# Reshaping a minibinder for YdjP

The target was the AB hydrolase superfamily protein YdjP, from Alphaproteobacteria.

Target sequence: MTDYTSRTLATCARSVLLTLAMAAPAIAGDFFEVEPGVDLYYEDHGSGLPIVFVPGWTFTTQVFEHQIEAFAKDHRVITFDPRSHGRSTLTLEGNNYVTQGADLAKLLDHLKVEKPVLVGWSFGCLTTWEFIKTRSVDAASAHMCIDLSPTPLTGNDGDWAEGSVAEIAELYSGIQSAEGQRNVINWYADEVMIEQDYTPELSRWIVDQSTKSPPFVAAAYLAAGNFSNYLETAKEVDAKLPSAFVIADHWSDSAKAYLAVHTPNSSVQAFGGHMMFWEYADRFNRVLAGFIAQIE

Starting binder: MSELEKDPQIQKAVAVLTPFLEKLFEAKGLKIKVEYIERAALRWFAEKRAAGETDISPYSEESSQIYVKALDEVFERAGELARQ

Predicted starting complex, target first:
């Protein structure tokens, strides 16, 4: 090939590429068209064993900033804004975890990711269980769920669940307006997610992320998540893959009792609040690194 | 009521769905007696059972997606019943 543009650009690009490869920061995220008119924002950092982080209800890739920093040095770290979250396309349909699992599968096919370590946070666990349910346990090398029961509603007092039907219905009602949604997420962050100082800056960062999903989206995912049941998939993961749970302190006794019965082979660590992976990042990252090291 | 509407599993499904729909009507500023919600839900789930749904338990993996559909469709039917 001898065209002037290619040869000239190759000479300059090789010099620029060598300079960028030696000094350049990580590439910012990109978009993948998962279906006509629906683009998913994703981030793909580093190389090596792939680790996929899936955010929780109404959250975005931003929550995993401390994991990206720690793990992209030696691993390929992937995360994305789910459908109707953050920078991804807002849709009227498909705001449920069956679709989110299919979206994840298409994204990973596009990125040529095979047998990742899957890490879901909260309702992001539903996405990872759905992915495994449809692609089989052979499609993952390990699984970690951060702070969610495979059965978010159970009907039994004392079970590890998101709450009573009445309590969840109250939340469902509270997020039907923009103001109510802001109040609910701000309350939840202060009371459940964050244990230490809940500053105005942290509040703004959390609420601005979450409210990019408008009330009708937030309500759809809240219902879809709470009516989900992935217990059989979680049991299969427990039996066939390295499996771990990281649990917030406030419900760790009920979670440990539940997991001892249903997923007895899975490791369980309990500390911090619902967002412990962010708030206590050094400790969480050591737990995750130890988990991954056992399968490498 | 039909024999299917007496099904204990259908009764439990209605009990789980009804609080969500009550709160949805309230949030939209719409008045409704709970009996219209319960009636619409009973009929909806009975129709699904008659159409071949074998497990409509609210705590079953097989049935989880049916409740998301039920929220939308029962809401519409309950509103229609209340307007009669």
């Amino acid at each position: 090939m001898t065209d002037y543009t290619s040869r000239t650009l190759a000479t300059c690009a090789r010099s620029v590429l060598l300079t960028l490869a030696m000094a350049a920061p990580a590439i910012a995220g990109d978009f993948f068209e998962v279906e006509p008119g629906v683009d998913l924002y994703y981030e793909d950092h580093g190389s090596g064993l792939p680790i996929v982080f899936v955010p929780g209800w109404t959250f975005t890739t931003q929550v995993f900033e401390h994991q990206i920093e720690a793990f992209a040095k030696d691993h390929r770290v992937i995360t994305f804004d789910p459908r109707s979250h953050g920078r991804s396309t807002l849709t009227l349909e498909g705001n449920n975890y069956v679709t989110q699992g299919a979206d994840l599968a298409k994204l990973l096919d596009h990125l040529k990711v095979e047998k990742p370590v899957l890490v879901g946070w909260s309702f992001g666990c539903l996405t990872t269980w759905e992915f495994i349910k449809t692609r089989s346990v052979d499609a993952a090398s390990a699984h970690m769920c951060i702070d969610l029961s495979p059965t978010p509603l159970t009907g039994n007092d004392g079970d590890w669940a998101e709450g009573s039907v009445a309590e969840i219905a109250e939340l469902y009602s509270g997020i039907q307006s923009a103001e109510g949604q802001r109040n609910v997420i701000n309350w939840y962050a202060d009371e459940v997610m964050i244990e230490q100082d809940y500053t105005p800056e942290l509040s703004r960062w959390i609420v601005d992320q979450s409210t990019k999903s408008p009330p009708f989206v937030a309500a759809a995912y809240l219902a879809a998540g709470n009516f989900s049941n992935y217990l059989e998939t979680a049991k299969e993961v427990d039996a066939k893959l390295p499996s771990a749970f990281v649990i917030a302190d406030h419900w760790s006794d009920s979670a440990k009792a539940y997991l001892a019965v249903h997923t007895p082979n899975s490791s369980v660590q309990a500390f911090g609040g619902h967002m412990m992976f962010w708030e206590y990042a050094d400790r969480f990252n050591r737990v995750l690194a130890g988990f991954i090291a056992q399968i490498e | 009521m039909s024999e299917l509407e007496k099904d204990p599993q259908i009764q439990k499904a209605v009990a789980v769905l009804t609080p969500f729909l009550e709160k949805l009507f309230e949030a939209k500023g719409l008045k409704i007696k709970v009996e219209y919600i319960e009636r619409a839900a009973l009929r909806w789930f009975a129709e699904k059972r008659a159409a071949g749904e074998t497990d409509i338990s609210p705590y079953s993996e097989e049935s989880s997606q049916i409740y998301v559909k039920a929220l939308d469709e029962v809401f519409e039917r309950a509103g229609e019943l209340a307007r009669q």

All structures and effects described here are computed predictions, untested by experiment.

## Helix 2 and the loop before helix 4

The first mutant, K23T, replaced a binder lysine in helix 2 that lay against target A169 and S173 and formed a salt bridge with E170. Following this change, the complex showed greatly impaired predicted binding. No reliable bound structure emerged. Threonine is short and uncharged, so losing the salt bridge was a plausible cause. The starting design remained the baseline.

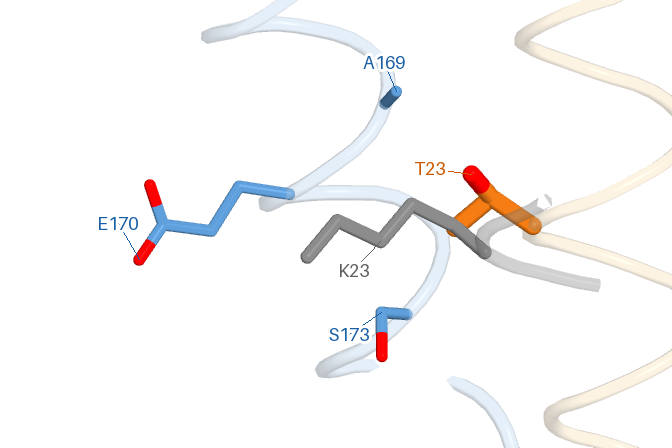
K23T beside target A169, E170 and S173, with the old side chain gray, the new one orange and target residues blue. In every panel, a dashed line is a polar contact in that particular model; the discussion ignores those that don't recur across predictions.

Y59R/S64D changed a loop tyrosine resting on target L153, T154 and G155, and a helix 4 serine touching target S228. Predicted binding decreased sharply. The arginine kept a backbone hydrogen bond to target N229 but lost the ring's packing, while the aspartate met target A224. Either the lost packing or the new charges could have been responsible.

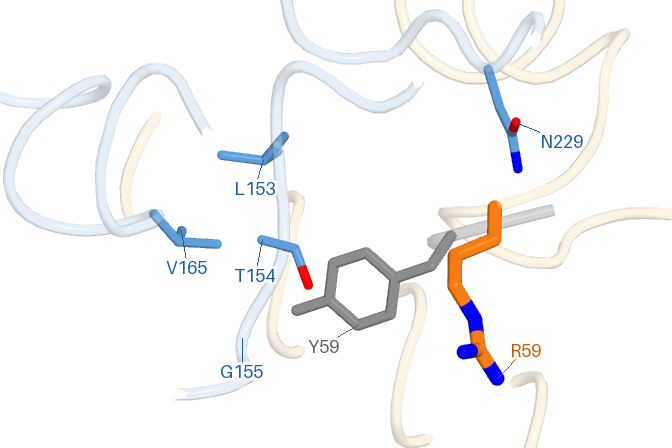
Y59R with target L153, T154, G155 and N229.

K12E/E61P altered a lysine with no steady target contact and a loop glutamate that packed against target K133, N229 and Y230, with a salt bridge to K133 and a hydrogen bond to T233. The outcome was a large predicted gain in binding, and this mutant became the baseline. Binder E12 made no lasting contact and P61 only grazed the target, but binder S63 and S64 gained hydrogen bonds to the backbones of target F227 and A224, respectively. Binder S64 also left target S228, and binder V16 reached target V165. Helix 4 may have settled into a better position, though neither change could be credited alone.

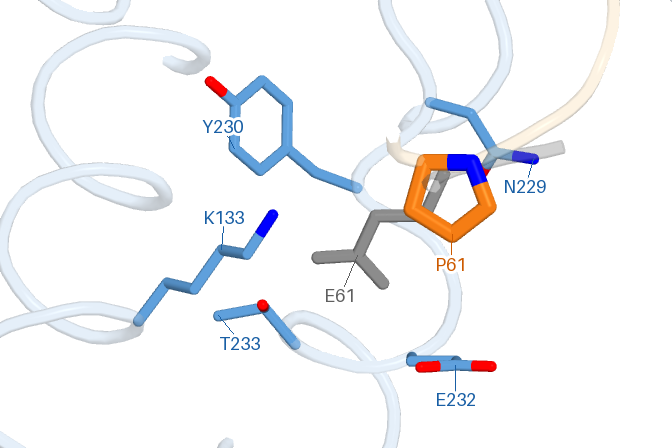
E61P with target K133, N229, Y230, E232 and T233.

K23R exchanged the lysine paired with target E170 for another positive residue. It rendered the binder far less potent at binding in the prediction, with no dependable placement on the target. Charge alone apparently was not enough, and arginine's broader tip may have fitted poorly.

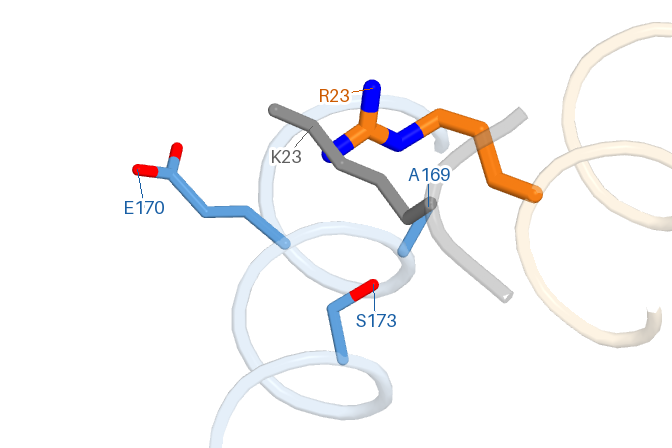
K23R beside target A169, E170 and S173.

## Helix 4 and the surrounding contacts

L24Y/Y67R replaced a helix 2 leucine lying on target Y172 and Q176 and a helix 4 tyrosine lying on target F227. The pair was predicted to be strongly affinity-reducing. Binder Y24 kept only target Y172. Binder R67 still touched target F227 and hydrogen-bonded to its backbone, but the two recently gained serine bonds disappeared, which may have outweighed the new one.

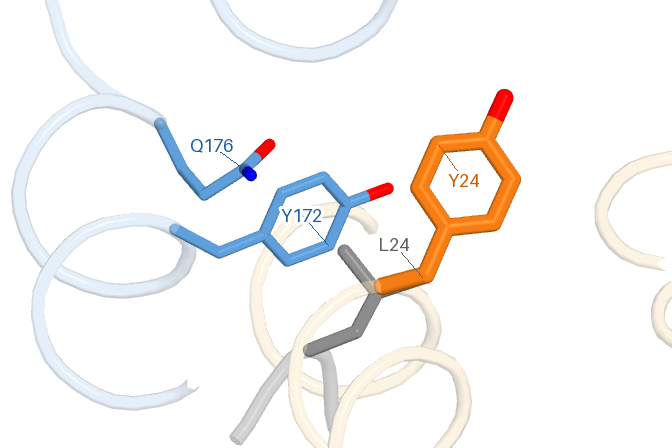
L24Y with target Y172 and Q176.

S63V/Q65Y changed the serine bonded to the backbone of target F227 and a glutamine touching target V98. With both in place, the modelled complex showed much weaker binding. The valine only brushed F227, the tyrosine found no steady partner, and a backbone-to-backbone bond between binder S64 and target F227 was lost. Valine's lack of a hydroxyl offered one explanation.

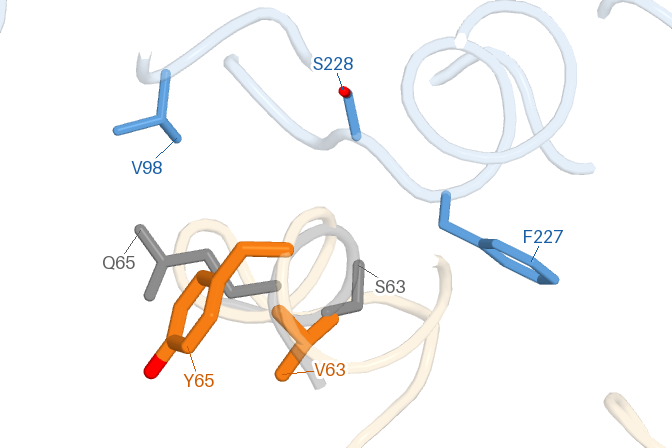
S63V/Q65Y with target V98, F227 and S228.

P61A replaced the loop proline that skimmed target K133, N229 and E232. Predicted binding was essentially unchanged, and the baseline kept proline. Alanine also lightly touched K133 and N229, suggesting that the proline ring itself was not essential.

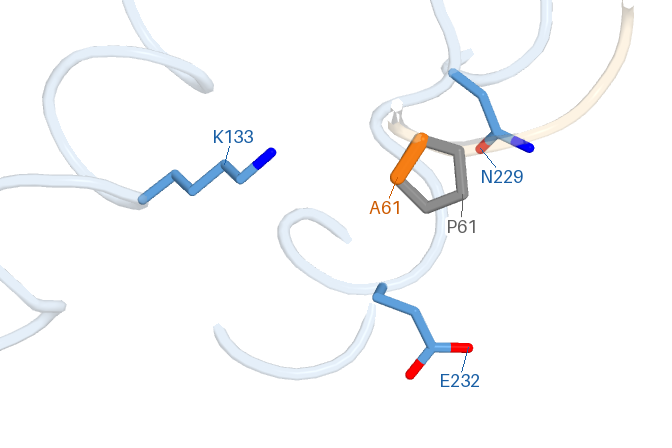
P61A near target K133, N229 and E232.

K23Q put a neutral amide in place of the lysine spanning target A169, E170 and S173. The result was a large loss of predicted binding. Glutamine hydrogen-bonded to S173 but could not form the salt bridge, and binder F20 lost contact with target V165. Together with threonine and arginine, this suggested that the site needed both lysine's charge and its shape.

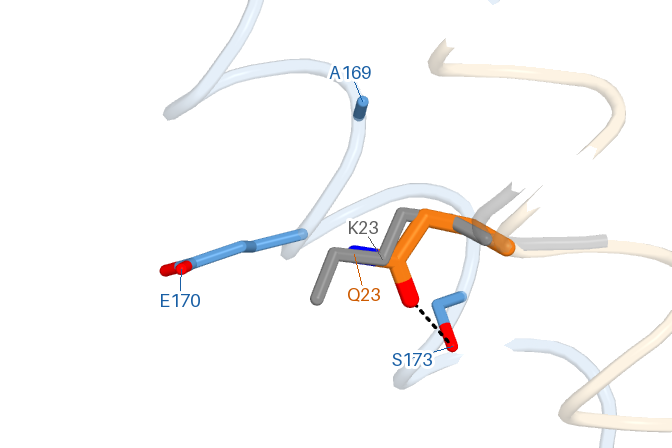
K23Q beside target A169, E170 and S173.

S63A/Q65A trimmed the binder side chains that met the backbone of target F227 and touched target V98. This left the binder far weaker in the prediction. Its position on the target was uncertain, so contacts could not explain the result, although the serine hydroxyl was again missing.

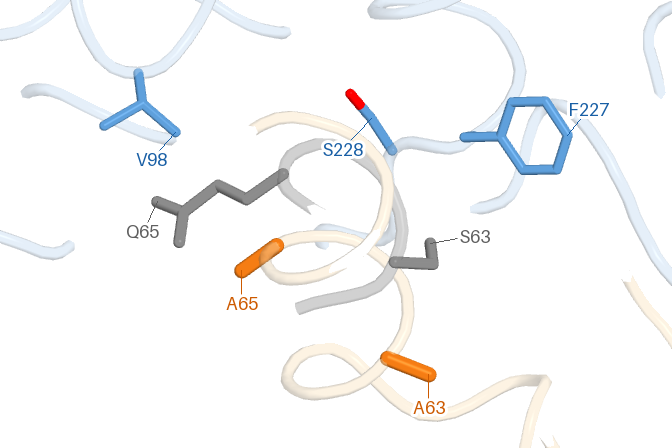
S63A/Q65A with target V98, F227 and S228.

S63Y/Y67I changed two binder partners of target F227, one bonded to its backbone and one packed against it. The combination was computed to reduce affinity severely. Both new residues packed against F227, and the isoleucine also reached target A223 and A224. However, binder positions 63 and 64 lost their hydrogen bonds to the target backbone, and extra nonpolar contact apparently could not compensate.

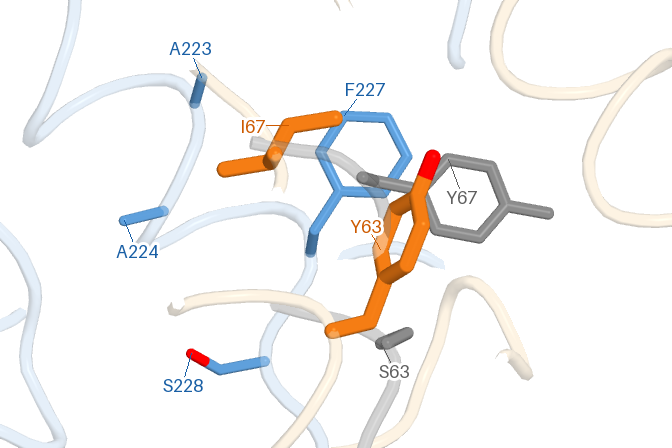
S63Y/Y67I with target A223, A224, F227 and S228.

## Around target V165 and F227

F20H altered a helix 2 phenylalanine nestled among target V165, I168, A169, Y172 and F227. After this change, predicted binding was badly impaired, and no trustworthy bound arrangement was found. The smaller, more polar histidine was probably a poor match for this hydrophobic patch.

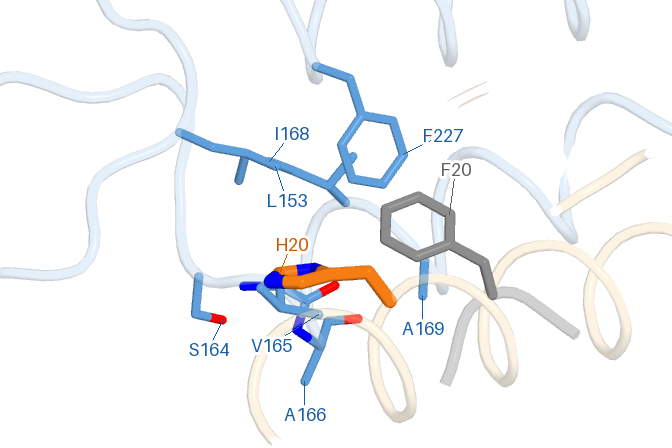
F20H laid onto the earlier design's pose, with target V165, I168, A169 and F227.

S63V, this time alone, replaced the serine bonded to the backbone of target F227. Computed binding fell steeply. Valine made no steady contact, and neighboring binder S64 lost its hydrogen bonds to target A224 and F227. This isolated position 63 and suggested that its small polar side chain supported the whole group of bonds, consistent with every earlier mutant that had replaced it.

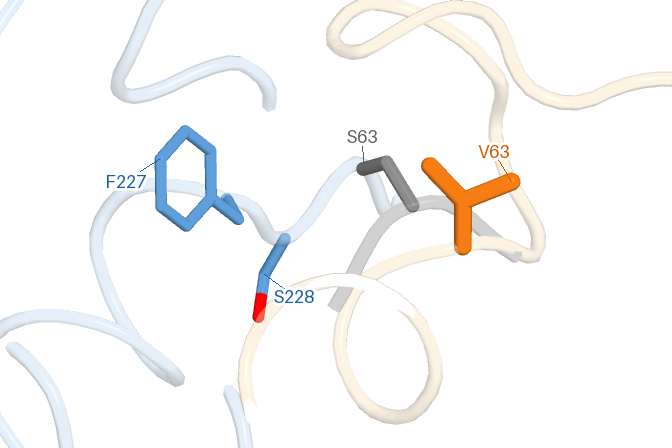
S63V beside target F227 and S228.

V16I/Y67E changed a valine touching target V165 and F227 and the tyrosine resting on F227. The outcome was a major predicted loss of binding. Both new side chains kept those partners, but binder S64 again lost both hydrogen bonds. Those bonds had also suffered with arginine or isoleucine at position 67, so the tyrosine may have helped seat helix 4, although it was never changed alone.

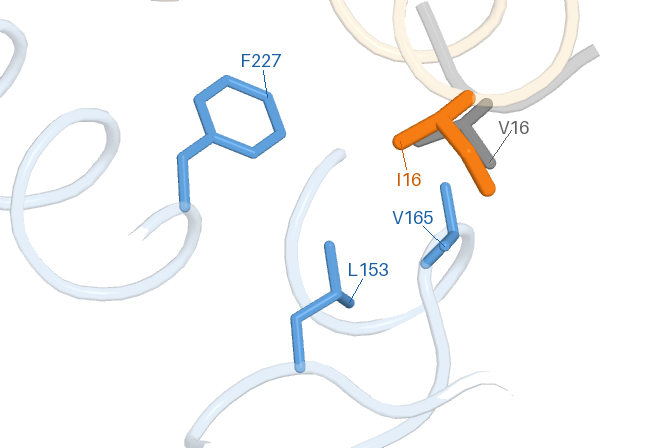
V16I with target L153, V165 and F227.

P19V replaced a helix 2 proline that touched target V165. It made the binder more potent in predicted binding and joined the baseline. Valine kept V165 and added target A166, although binder K23 and A27 stopped packing against target S173 and Q176, respectively. The benefit may have come from broader nonpolar contact, or from restoring the backbone NH that proline cannot offer a helix.

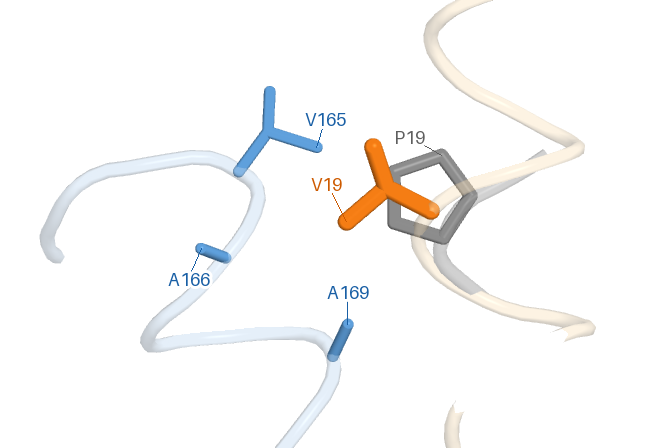
P19V with target V165, A166 and A169.

## The loop and the start of helix 4

T54K/S60G changed two loop residues, a threonine with no steady target contact and a serine that grazed target F227 and N229. The pair was predicted to be affinity-enhancing and was carried forward. Neither position gained contacts, but binder E62 formed a salt bridge with target K133, and binder A27 regained target Q176. Glycine's flexibility may have let the loop adjust, though the lysine could also have contributed.

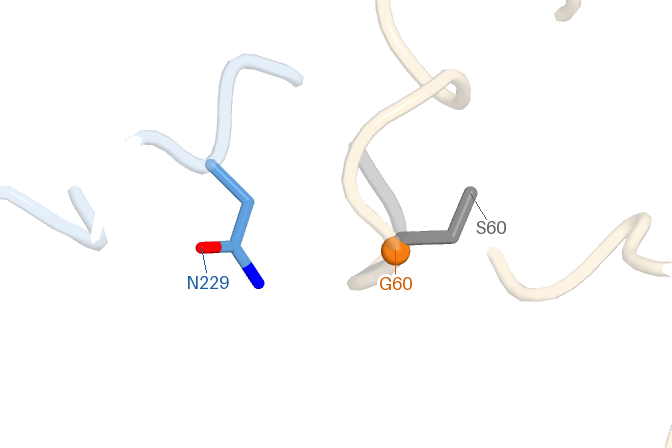
S60G near target N229.

E62I/Y67E replaced the glutamate paired with target K133 and the tyrosine against target F227. Following these changes, the complex showed far poorer predicted binding, and the binder could not be placed reliably. Removing a salt bridge and putting a charge beside an aromatic ring were both plausible causes.

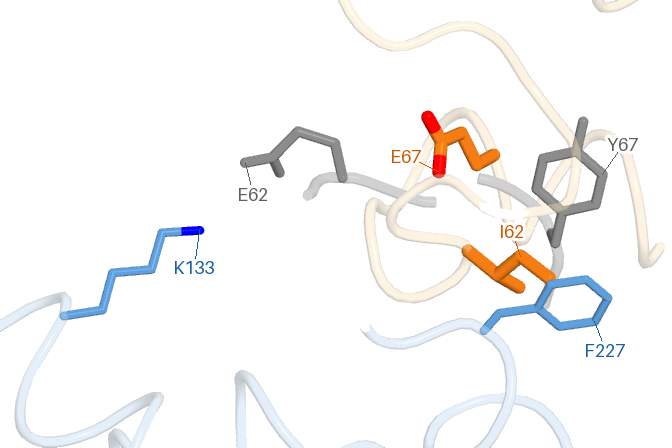
E62I/Y67E laid onto the earlier design's pose, with target K133 and F227.

## What YdjP wants across the interface

The best design carried K12E/P19V/T54K/S60G/E61P. It had a confidently modelled interface and was predicted to bind far better than the starting binder.

Final binder: MSELEKDPQIQEAVAVLTVFLEKLFEAKGLKIKVEYIERAALRWFAEKRAAGEKDISPYGPESSQIYVKALDEVFERAGELARQ

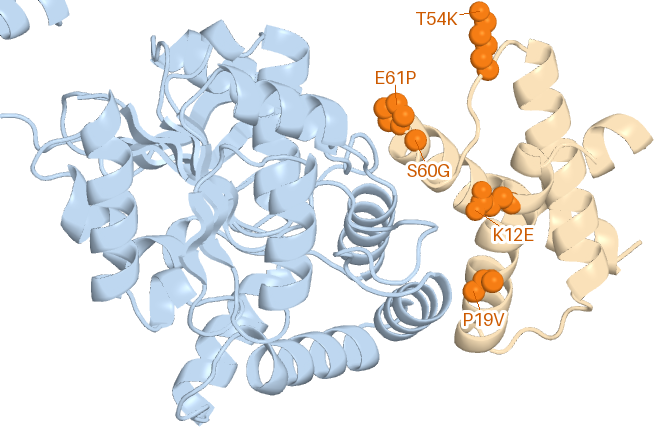
The final complex, with the target pale blue, the binder pale orange and side chains that differ from the start as orange spheres.

On binder helix 2, the predictions favored phenylalanine at 20 for the target's hydrophobic patch, valine at 19 beside target V165, and lysine at 23 for target E170. Binder V16 and L24 supplied further nonpolar packing.

On helix 4, they favored serines at 63 and 64, bonded to the target backbone at F227 and A224, with tyrosine at 67 against F227. Of these three, only position 63 was changed in isolation. Nearby, the best design kept binder Y59 on target L153 to G155, had glycine at 60, and paired binder E62 with target K133. Proline and alanine served about equally at 61.

The predictions argued against histidine at 20, against threonine, glutamine or even arginine at 23, and against trading the serines' hydrogen bonds for bulkier packing.